The target was a protein tyrosine phosphatase from Gammaproteobacteria, or possibly one domain of it. The site lay across several helices, strands and loops, including the N-terminus, and mixed aromatic and charged side chains with exposed backbone. The binder was a 112-residue nanobody, numbered sequentially here rather than by an antibody scheme. All structures and binding effects were predicted by computation, and none was measured.

Target sequence: MFKRILFVCTGNICRSAMAEGMLRAQLDDSFEVASAGIGALIGHPADEHAREILAGQGIDIAAHRARQATTQVLRWADLVLCMEKHHVEEVHRIDPTSRGKTFLVGHWQDRYEVPDPYRQGREAFVQTLGELTDTLATWLPKLR

Starting nanobody: EVQLVESGGGLVQAGGSLRLSCVASGINISNRLMAWYRQPPGNERDWVATIFLDLEAYADSVKGRFTVSRDNAKNTLYLQMNSLEPEDTATYYCWDFGNRIWGQGTLVTVSS

Backbone model:
């Protein structure tokens, strides 16, 4: 059974950081969940809105630090879940051997792309929470 | 012990067809993320196709010509290869992403 799940977005401070925390909270300790960005704000914590909204759900991502989706990071994963189609394409370019395990997080929702909430205010992050809740619910039964 | 055993390779003329099999033991393939890779002579392994539940994905170079499938009762992964070209010449491997294991491979040679 595959155990290592990597979420990818652009900066690794909003969507993928949130998805990482949300999924980790719903899986047992045998799973390793992580995230990265294709243009990461390396070393930055998750966006303040992301941290606050998830804290309200009992999910703590204060320790998160953005990192770049390098070949080594991508090869660590058993499954790579991207927020947008162009993230999928960039993962393919960085590590062609990861093409076979890289999909949209919204794959099962007619390839839905989760919009970037960055710099769009708290309500955009509330929307992102809802969208990630829905997309992750499509993956959870398949991971267990 | 988990094992993957590929078979069905051989020599075929361009335009021909082959069906590769990968018999798994030690795992149940029905819910696993699995793939076919190929290694052309003197080159690195390239991704060919992936299957996971109802999800199928294909490299651009094989779309429309190759089909990945599985038979859960036989615990076997298949690769149907049609309209074969000399560029398809390679050793073909099945791969299980979760256990990170390869089979021994099966050689496909496509002659012009």
């Amino acid at each position: 059974m595959f155990k290592r799940i990597l979420f990818v977005c652009t900066g690794n401070i909003c969507r993928s950081a949130m998805a990482e925390g949300m999924l980790r909270a719903q899986l047992d300790d045998s799973f390793e969940v992580a995230s990265a960005g294709i243009g990461a704000l390396i070393g930055h914590p998750a966006d303040e809105h992301a941290r606050e909204i998830l804290a309200g759900q009992g999910i703590d991502i204060a320790a998160h630090r953005a990192r770049q989706a390098t070949t080594q990071v991508l090869r660590w994963a058993d499954l790579v879940l991207c927020m947008e189609k162009h993230h999928v394409e960039e993962v393919h370019r960085i590590d062609p051997t990861s093409r076979g395990k890289t999909f949209l997080v919204g794959h099962w929702q007619d390839r839905y792309e989760v919009p970037d909430p960055y710099r769009q205010g708290r309500e955009a992050f509330v929307q992102t929470l809802g969208e990630l809740t829905d997309t992750l619910a499509t993956w959870l039964p398949k991971l267990r | 012990e988990v094992q993957l055993v590929e078979s069905g390779g051989g020599l075929v003329q361009a335009g021909g067809s082959l069906r590769l099999s990968c018999v798994a033991s030690g795992i149940n393939i029905s819910n696993r993320l699995m793939a076919w890779y190929r290694q052309p002579p003197g080159n690195e392994r390239d991704w060919v196709a992936t299957i996971f539940l109802d999800l199928e994905a294909y490299a651009d170079s094989v779309k429309g010509r190759f089909t990945v499938s599985r038979d859960n009762a036989k615990n076997t992964l298949y690769l149907q290869m049609n309209s074969l070209e000399p560029e398809d010449t390679a050793t073909y491997y099945c791969w299980d992403f979760g256990n990170r294991i390869w089979g021994q491979g099966t050689l496909v040679t496509v002659s012009s």

In the starting model, the binder's Leu33 in CDR1 sat against target Phe2, Lys101 and Phe103. From CDR2, Phe52 met target Phe2, Trp108 and Lys142, Leu53 met Lys142, and Leu55 lay on Phe103, His107 and Trp108. The target loop from Thr97 to Lys101 was held by the binder's framework Tyr37 and Trp47, along with Thr50 of CDR2 and Phe97 of CDR3. Binder Arg100 formed a salt bridge with target Asp78 and hydrogen bonds to the backbone of Arg75, Trp76 and Ala77. This design was the first baseline. Each variant was built on the baseline, meaning the best design so far, and compared with it.

L33F in CDR1 lowered the predicted affinity. Leucine had fitted against target Phe2, Lys101 and Phe103, whereas the phenylalanine variant could not be placed reliably. A ring might seem a natural partner for two target phenylalanines, but in this background it apparently was not accommodated.

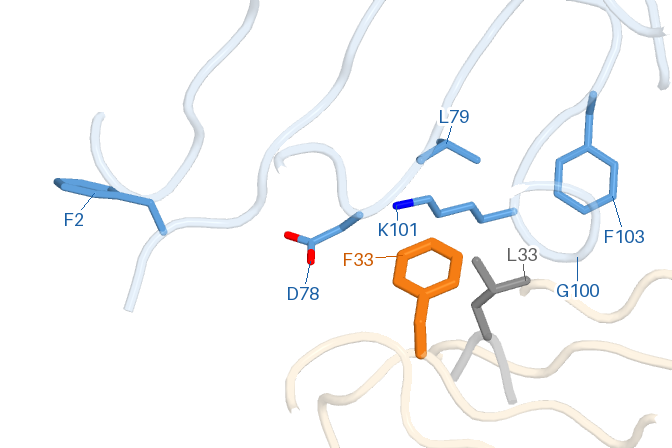
L33F near target Phe2, Lys101 and Phe103, with the old side chain in gray, the new one in orange and target residues in blue. Only one of the repeated predictions is pictured each time, with dashes for its possible hydrogen bonds; the text counts only contacts that most of the models share.

G98L in CDR3 left the modelled interaction about as strong as before. Glycine had grazed target Met1, Phe2 and Asp78, and leucine only grazed Met1 and Asp78. Elsewhere, binder Tyr37 gained a hydrogen bond to the target Gly100 backbone and Thr50 reached Phe103, but Phe52 lost Trp108 and Arg100 approached the like-charged Lys101. These shifts may have cancelled, and the mutation was not kept.

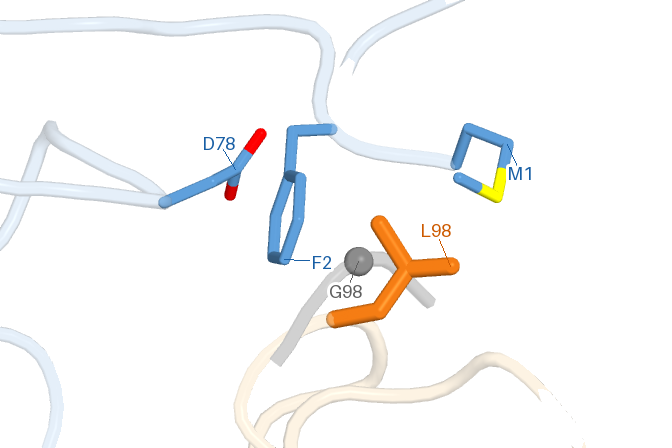
G98L beside target Met1, Phe2 and Asp78.

With L53Y, G98F and R100L together, the modelled interface deteriorated sharply. No dependable pose emerged. Leucine could not replace the salt bridge from binder Arg100 to target Asp78 or its backbone hydrogen bonds, and a ring at 98 may have crowded the target's N-terminus. Neither effect could be separated from the change at 53, next to target Lys142.

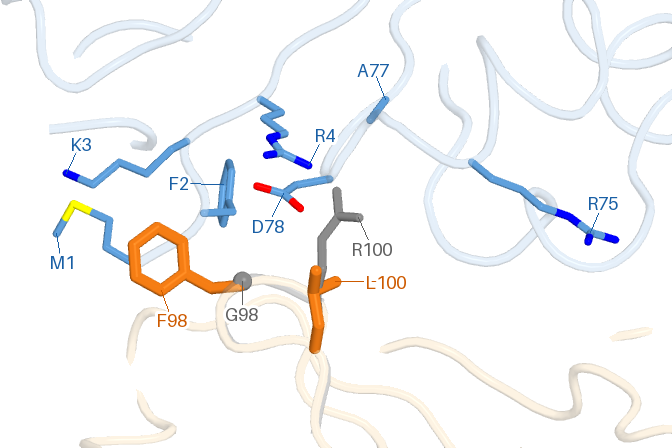
R100L and G98F near target Met1, Phe2, Arg75 and Asp78, with the variant laid onto the earlier design's pose.

The L33I variant scored far below the baseline. Its position on the target became uncertain, so nothing could be identified in place of leucine's contacts with target Phe2, Lys101 and Phe103. Isoleucine is equally hydrophobic but branches nearer the backbone, which suggested that shape mattered here.

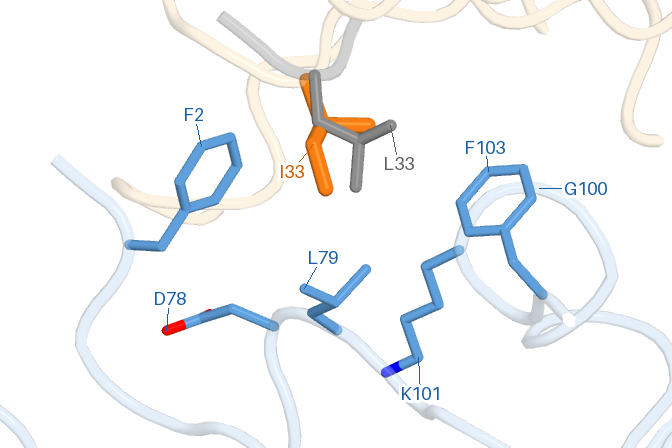
L33I among target Phe2, Leu79, Lys101 and Phe103.

L55F in CDR2 was expected to hurt binding severely. Leucine had nestled against target Phe103, His107 and Trp108, and with phenylalanine the complex no longer settled into a trustworthy arrangement. A larger, rigid ring probably fitted this aromatic patch less well than the compact leucine.

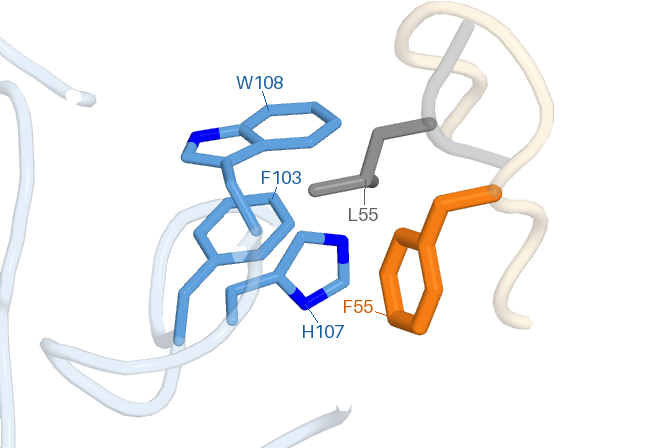
L55F facing target Phe103, His107 and Trp108.

Combining R32V, L53E and R100E made little difference to predicted affinity. Binder Val32 brushed target Met1 as arginine had, Glu53 let go of Lys142, and Glu100 traded the arginine's polar network for a faint contact with Arg75. The pose shifted: binder Asp46 hydrogen-bonded to target His92, Tyr37 bonded to the Gly100 backbone and Thr50 met Phe103, while Phe52 left Trp108 and Lys142. Arg100 was thus dispensable in this altered pose, perhaps because the new contacts compensated. The baseline stayed.

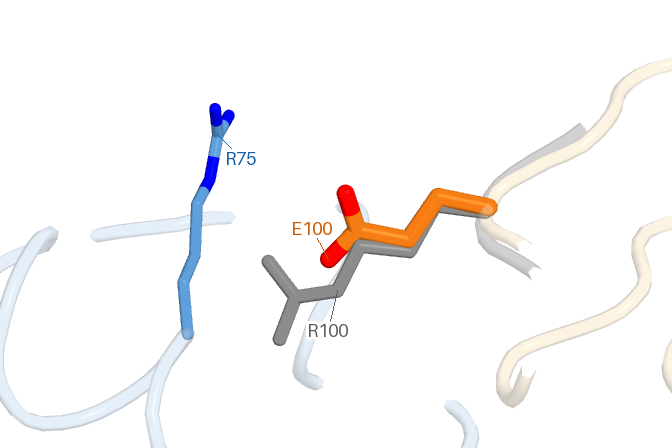
R100E near target Arg75, with the old binder laid onto the new pose.

A variant carrying F52Y, L53I and N99I scored level with the baseline. Binder Tyr52 kept target Phe2 but lost Trp108 and Lys142, and neither new isoleucine held a lasting contact. Binder Asp54 formed a salt bridge with target Lys142, Trp95 met Thr97, and Tyr37 bonded to the Gly100 backbone, although Thr50 lost its packing there. The result looked like an even exchange and was not carried forward.

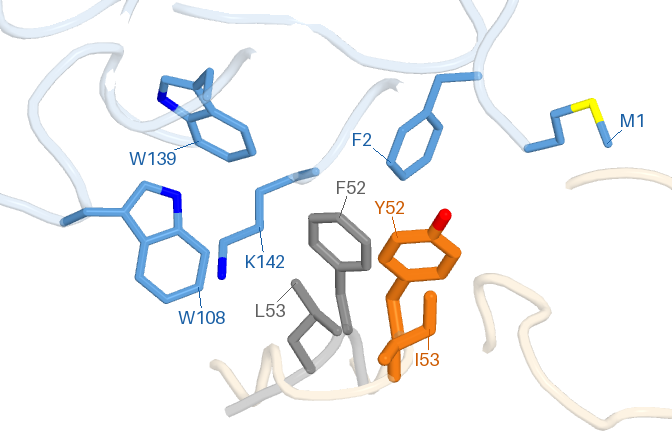
F52Y and L53I near target Phe2, Trp108 and Lys142.

Predicted affinity was much lower with L33Y. The leucine's fit against target Phe2, Lys101 and Phe103 gave way to an unresolved pose. Tyrosine added a hydroxyl to the ring already tried here, and burying that polar group among largely nonpolar neighbors may have carried a further cost.

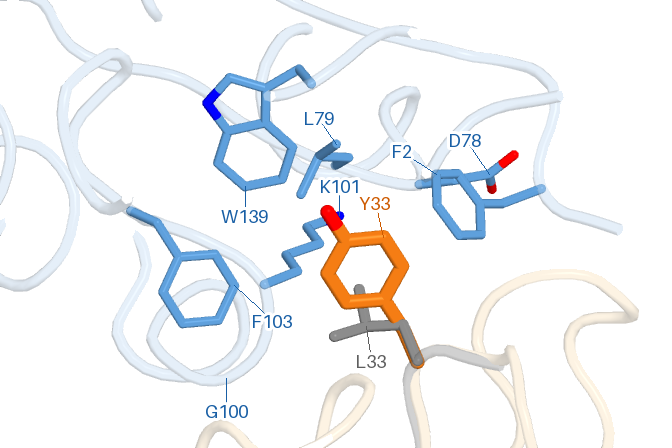
L33Y near target Phe2, Leu79 and Phe103, with the variant laid onto the earlier design's pose.

When N31T, L33F and L53Y were introduced together, the modelled interaction got stronger. Binder Phe33 retained target Phe2, Lys101 and Phe103 and also reached Leu79. Tyr53 lay against target Lys142 as leucine had, and Thr31 brushed Met1, where asparagine had made no regular contact. Binder Thr50 and Phe97 lost packing against target Gly100, and Arg100 lost its bond to the Arg75 backbone. Since L33F alone had scored lower, its fuller fit apparently depended on one or both companions, and no single mutation could take the credit. All three entered the new baseline.

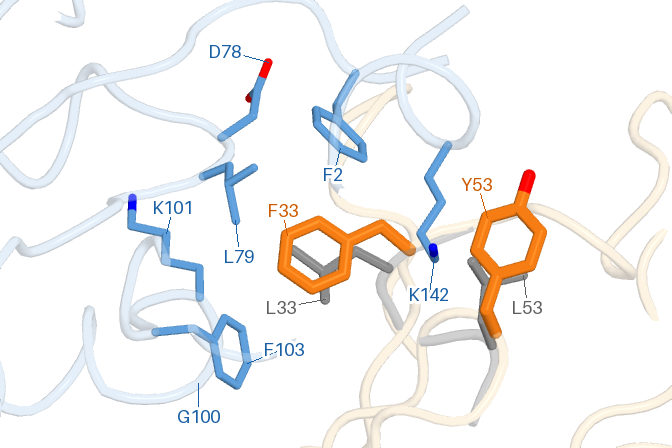
L33F and L53Y with target Phe2, Leu79, Lys101, Phe103 and Lys142.

E56L in CDR2 was expected to help. Neither glutamate nor leucine touched the target consistently, so the contacts did not explain the gain. Removing a charge or altering the loop's preferred shape could have acted indirectly. Leu56 was carried forward.

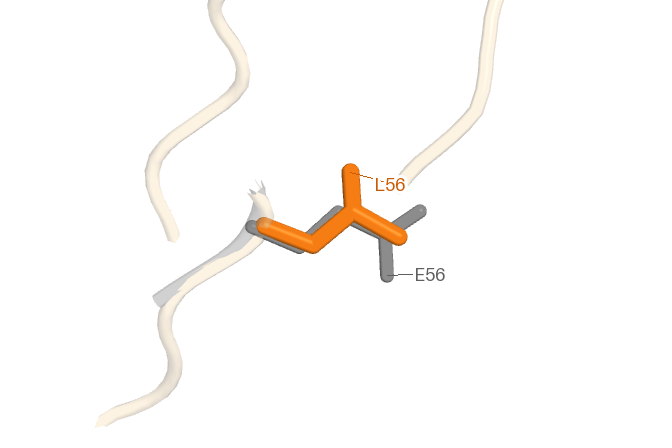
E56L, with no target residue close enough to be drawn.

The combination of F33L, F97Y and R100L scored far below this baseline. It yielded no credible pose. The mutations removed the binder ring that reached target Leu79, added a hydroxyl to the ring beside target Lys101, and eliminated the salt bridge to Asp78. Any of these could have contributed.

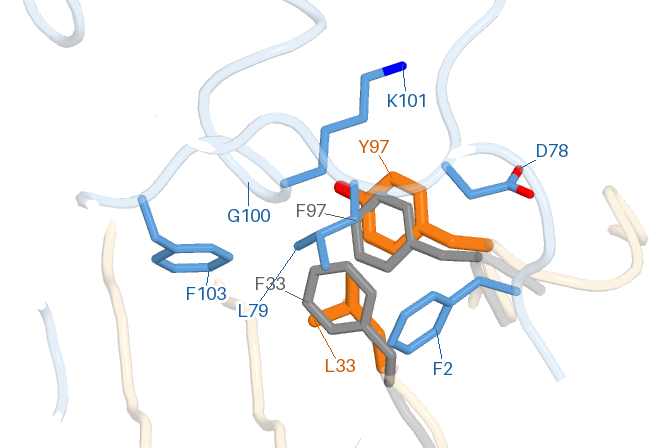
F33L and F97Y near target Phe2, Leu79, Gly100 and Lys101.

T50I, Y53W and F97L together weakened the modelled interaction greatly. The binder's placement became unreliable. Thr50 had hydrogen-bonded to the target Gly100 backbone, which an isoleucine side chain cannot do. The variant also put a bulkier ring by target Lys142 and removed the one by Lys101, so the lost hydroxyl was only one possible cause.

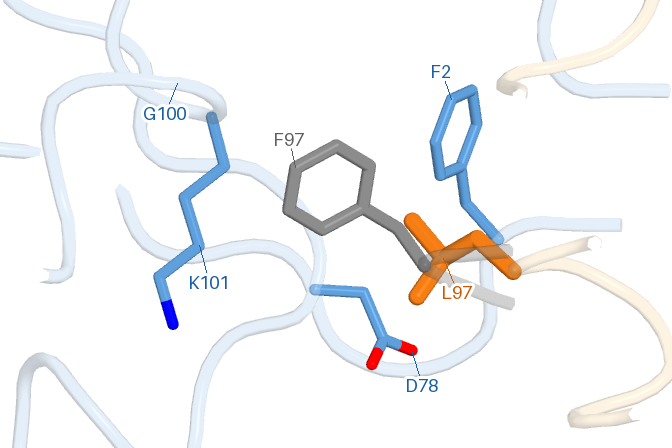
F97L near target Gly100 and Lys101.

D54G in CDR2 had no appreciable effect on predicted affinity. Aspartate and glycine both made only glancing contact with target Trp108, suggesting that the carboxylate contributed little in this pose. The baseline kept Asp54.

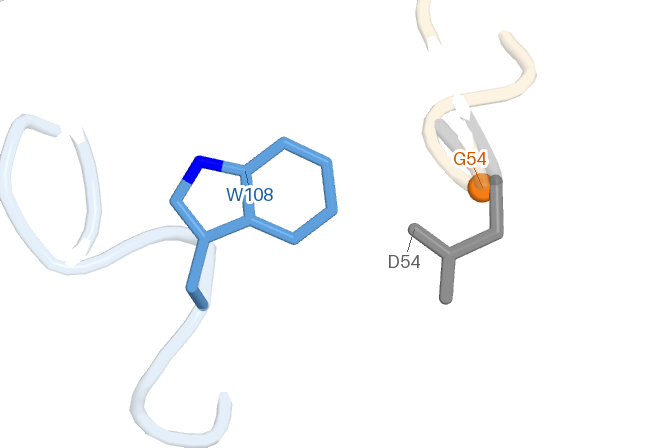
D54G next to target Trp108.

The modelled interface deteriorated with F33M, F97I and G98S. Binder Met33 kept target Phe2, Leu79 and Phe103 but lost Lys101, and Ile97 touched Lys101 without covering Gly100. Ser98 pressed more closely on target Met1 and Phe2 than glycine had. That added contact may have been too little to offset the loss of two broad aromatic surfaces, though the individual effects were not isolated.

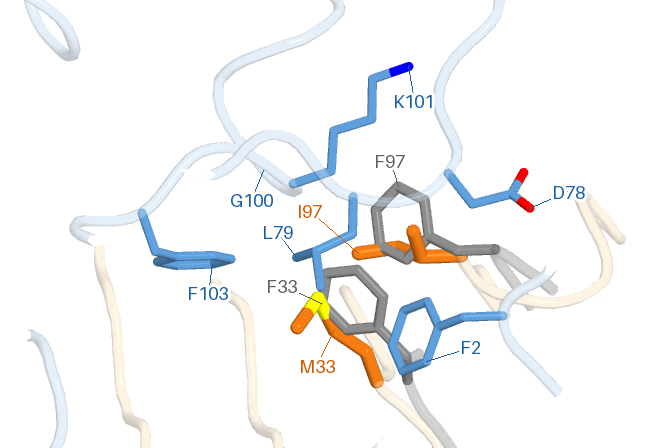
F33M and F97I against target Phe2, Leu79, Gly100, Lys101 and Phe103.

D54L was expected to hurt substantially. Aspartate had only skimmed target Trp108, yet the leucine variant had no well-defined pose. Because glycine had been tolerated, losing the charge was an unlikely explanation. More plausibly, a bulky nonpolar side chain suited this part of the loop poorly.

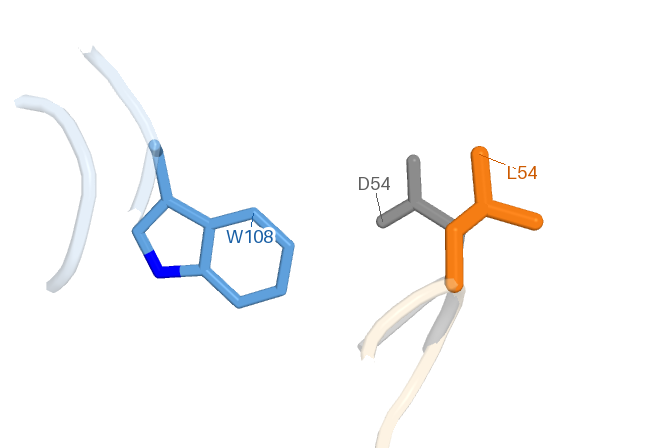
D54L beside target Trp108.

With G98K in CDR3, predicted affinity fell steeply. Glycine had lightly contacted target Met1 and Phe2, and the lysine variant could not be positioned with confidence. Leucine had been neutral here in the starting background, so size alone was a doubtful cause. The positive charge may have been unwelcome near target Lys3 and Lys142.

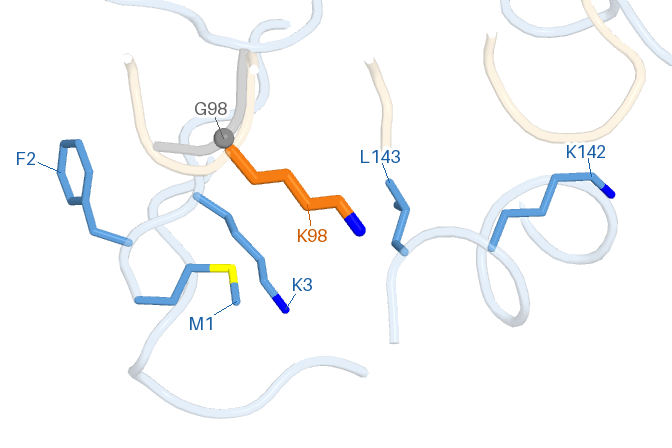
G98K near target Met1, Phe2, Lys3 and Lys142.

R32S in CDR1 improved the modelled interface. Arginine had merely brushed target Met1, and serine made no persistent contact. The new contacts appeared in CDR2, where binder Asp54 settled against target Trp108 and Ala57 against Phe103. Removing a long, positive side chain may have let the binder seat more closely, although valine had brought no net gain as part of an earlier combination. This variant became the baseline.

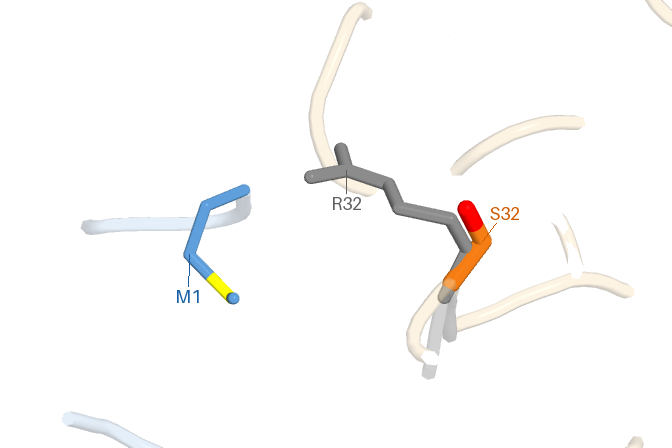
R32S near target Met1.

For F33L, F52W and L55M together, the modelled interaction was far weaker. Binder Leu33 no longer reached target Leu79. Trp52 retained phenylalanine's partners, target Phe2, Trp139 and Lys142, and Met55 retained Phe103, His107 and Trp108. Binder Tyr37 gained a bond to the target Thr97 backbone and Thr50 packed against Gly100, but Thr50 and Ala57 lost Phe103, and Asp54 lost Trp108. Looser packing across the aromatic patch was a plausible cause, though it could not be assigned to one mutation.

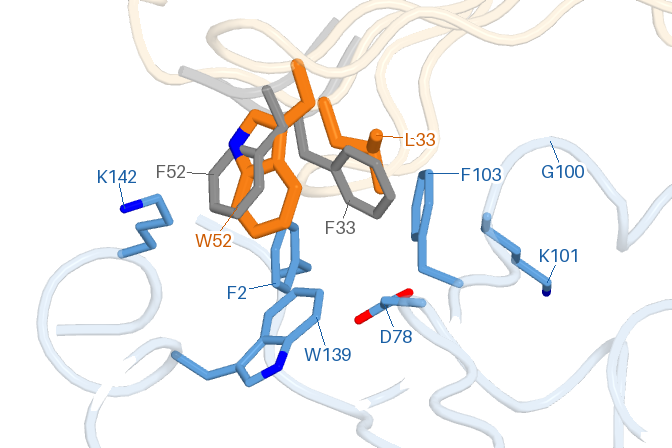
F33L and F52W near target Phe2, Phe103, Trp139 and Lys142.

The best design overall carried N31T, R32S, L33F, L53Y and E56L. It scored far above the starting nanobody, and its interface was predicted with confidence.

Final nanobody: EVQLVESGGGLVQAGGSLRLSCVASGINISTSFMAWYRQPPGNERDWVATIFYDLLAYADSVKGRFTVSRDNAKNTLYLQMNSLEPEDTATYYCWDFGNRIWGQGTLVTVSS

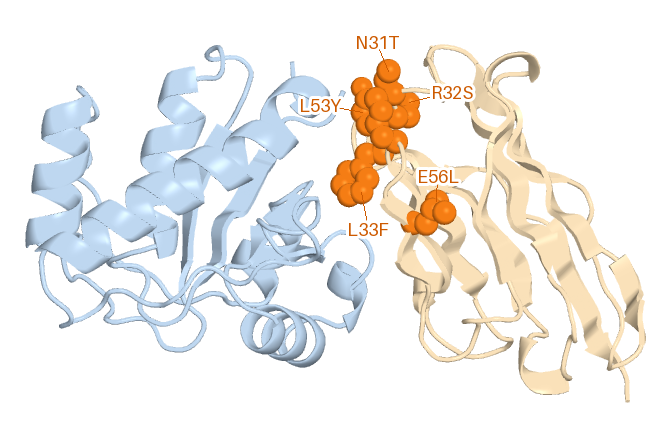
The whole final complex, with the target in pale blue, the binder in pale orange and side chains that differ from the start as orange spheres.

For this target, the predictions favored close, well-shaped packing around its Phe2 and Phe103. Binder position 33 did best with phenylalanine, which spanned both rings along with Leu79 and Lys101, but it was favored only in company with Thr31 and Tyr53. In CDR2, the preferred set was Phe52 against target Phe2, Trp139 and Lys142, Tyr53 along Lys142, and leucine at 55 against Phe103, His107 and Trp108, with Asp54 and Ala57 adding to the packing. The target loop around Gly100 was held by binder Trp47, Phe97 and a hydrogen bond from Thr50. Binder Arg100 supplied the salt bridge to target Asp78 and bonds to the Trp76 and Ala77 backbone despite the nearby Arg4, and its replacement was tolerated only in a variant with a shifted pose. At the margins, the predictions favored serine over arginine at binder position 32 and leucine over glutamate at 56.

The clearest binder mutations to avoid, each tested alone, were isoleucine or tyrosine at 33, leucine at 54, phenylalanine at 55 and lysine at 98. Combinations that replaced Phe97 or put leucine at 100 also scored poorly. Added bulk or hydrophobicity was no dependable route to higher predicted affinity: the models favored side chains that matched the local shape and kept the polar contacts around the aromatic patch.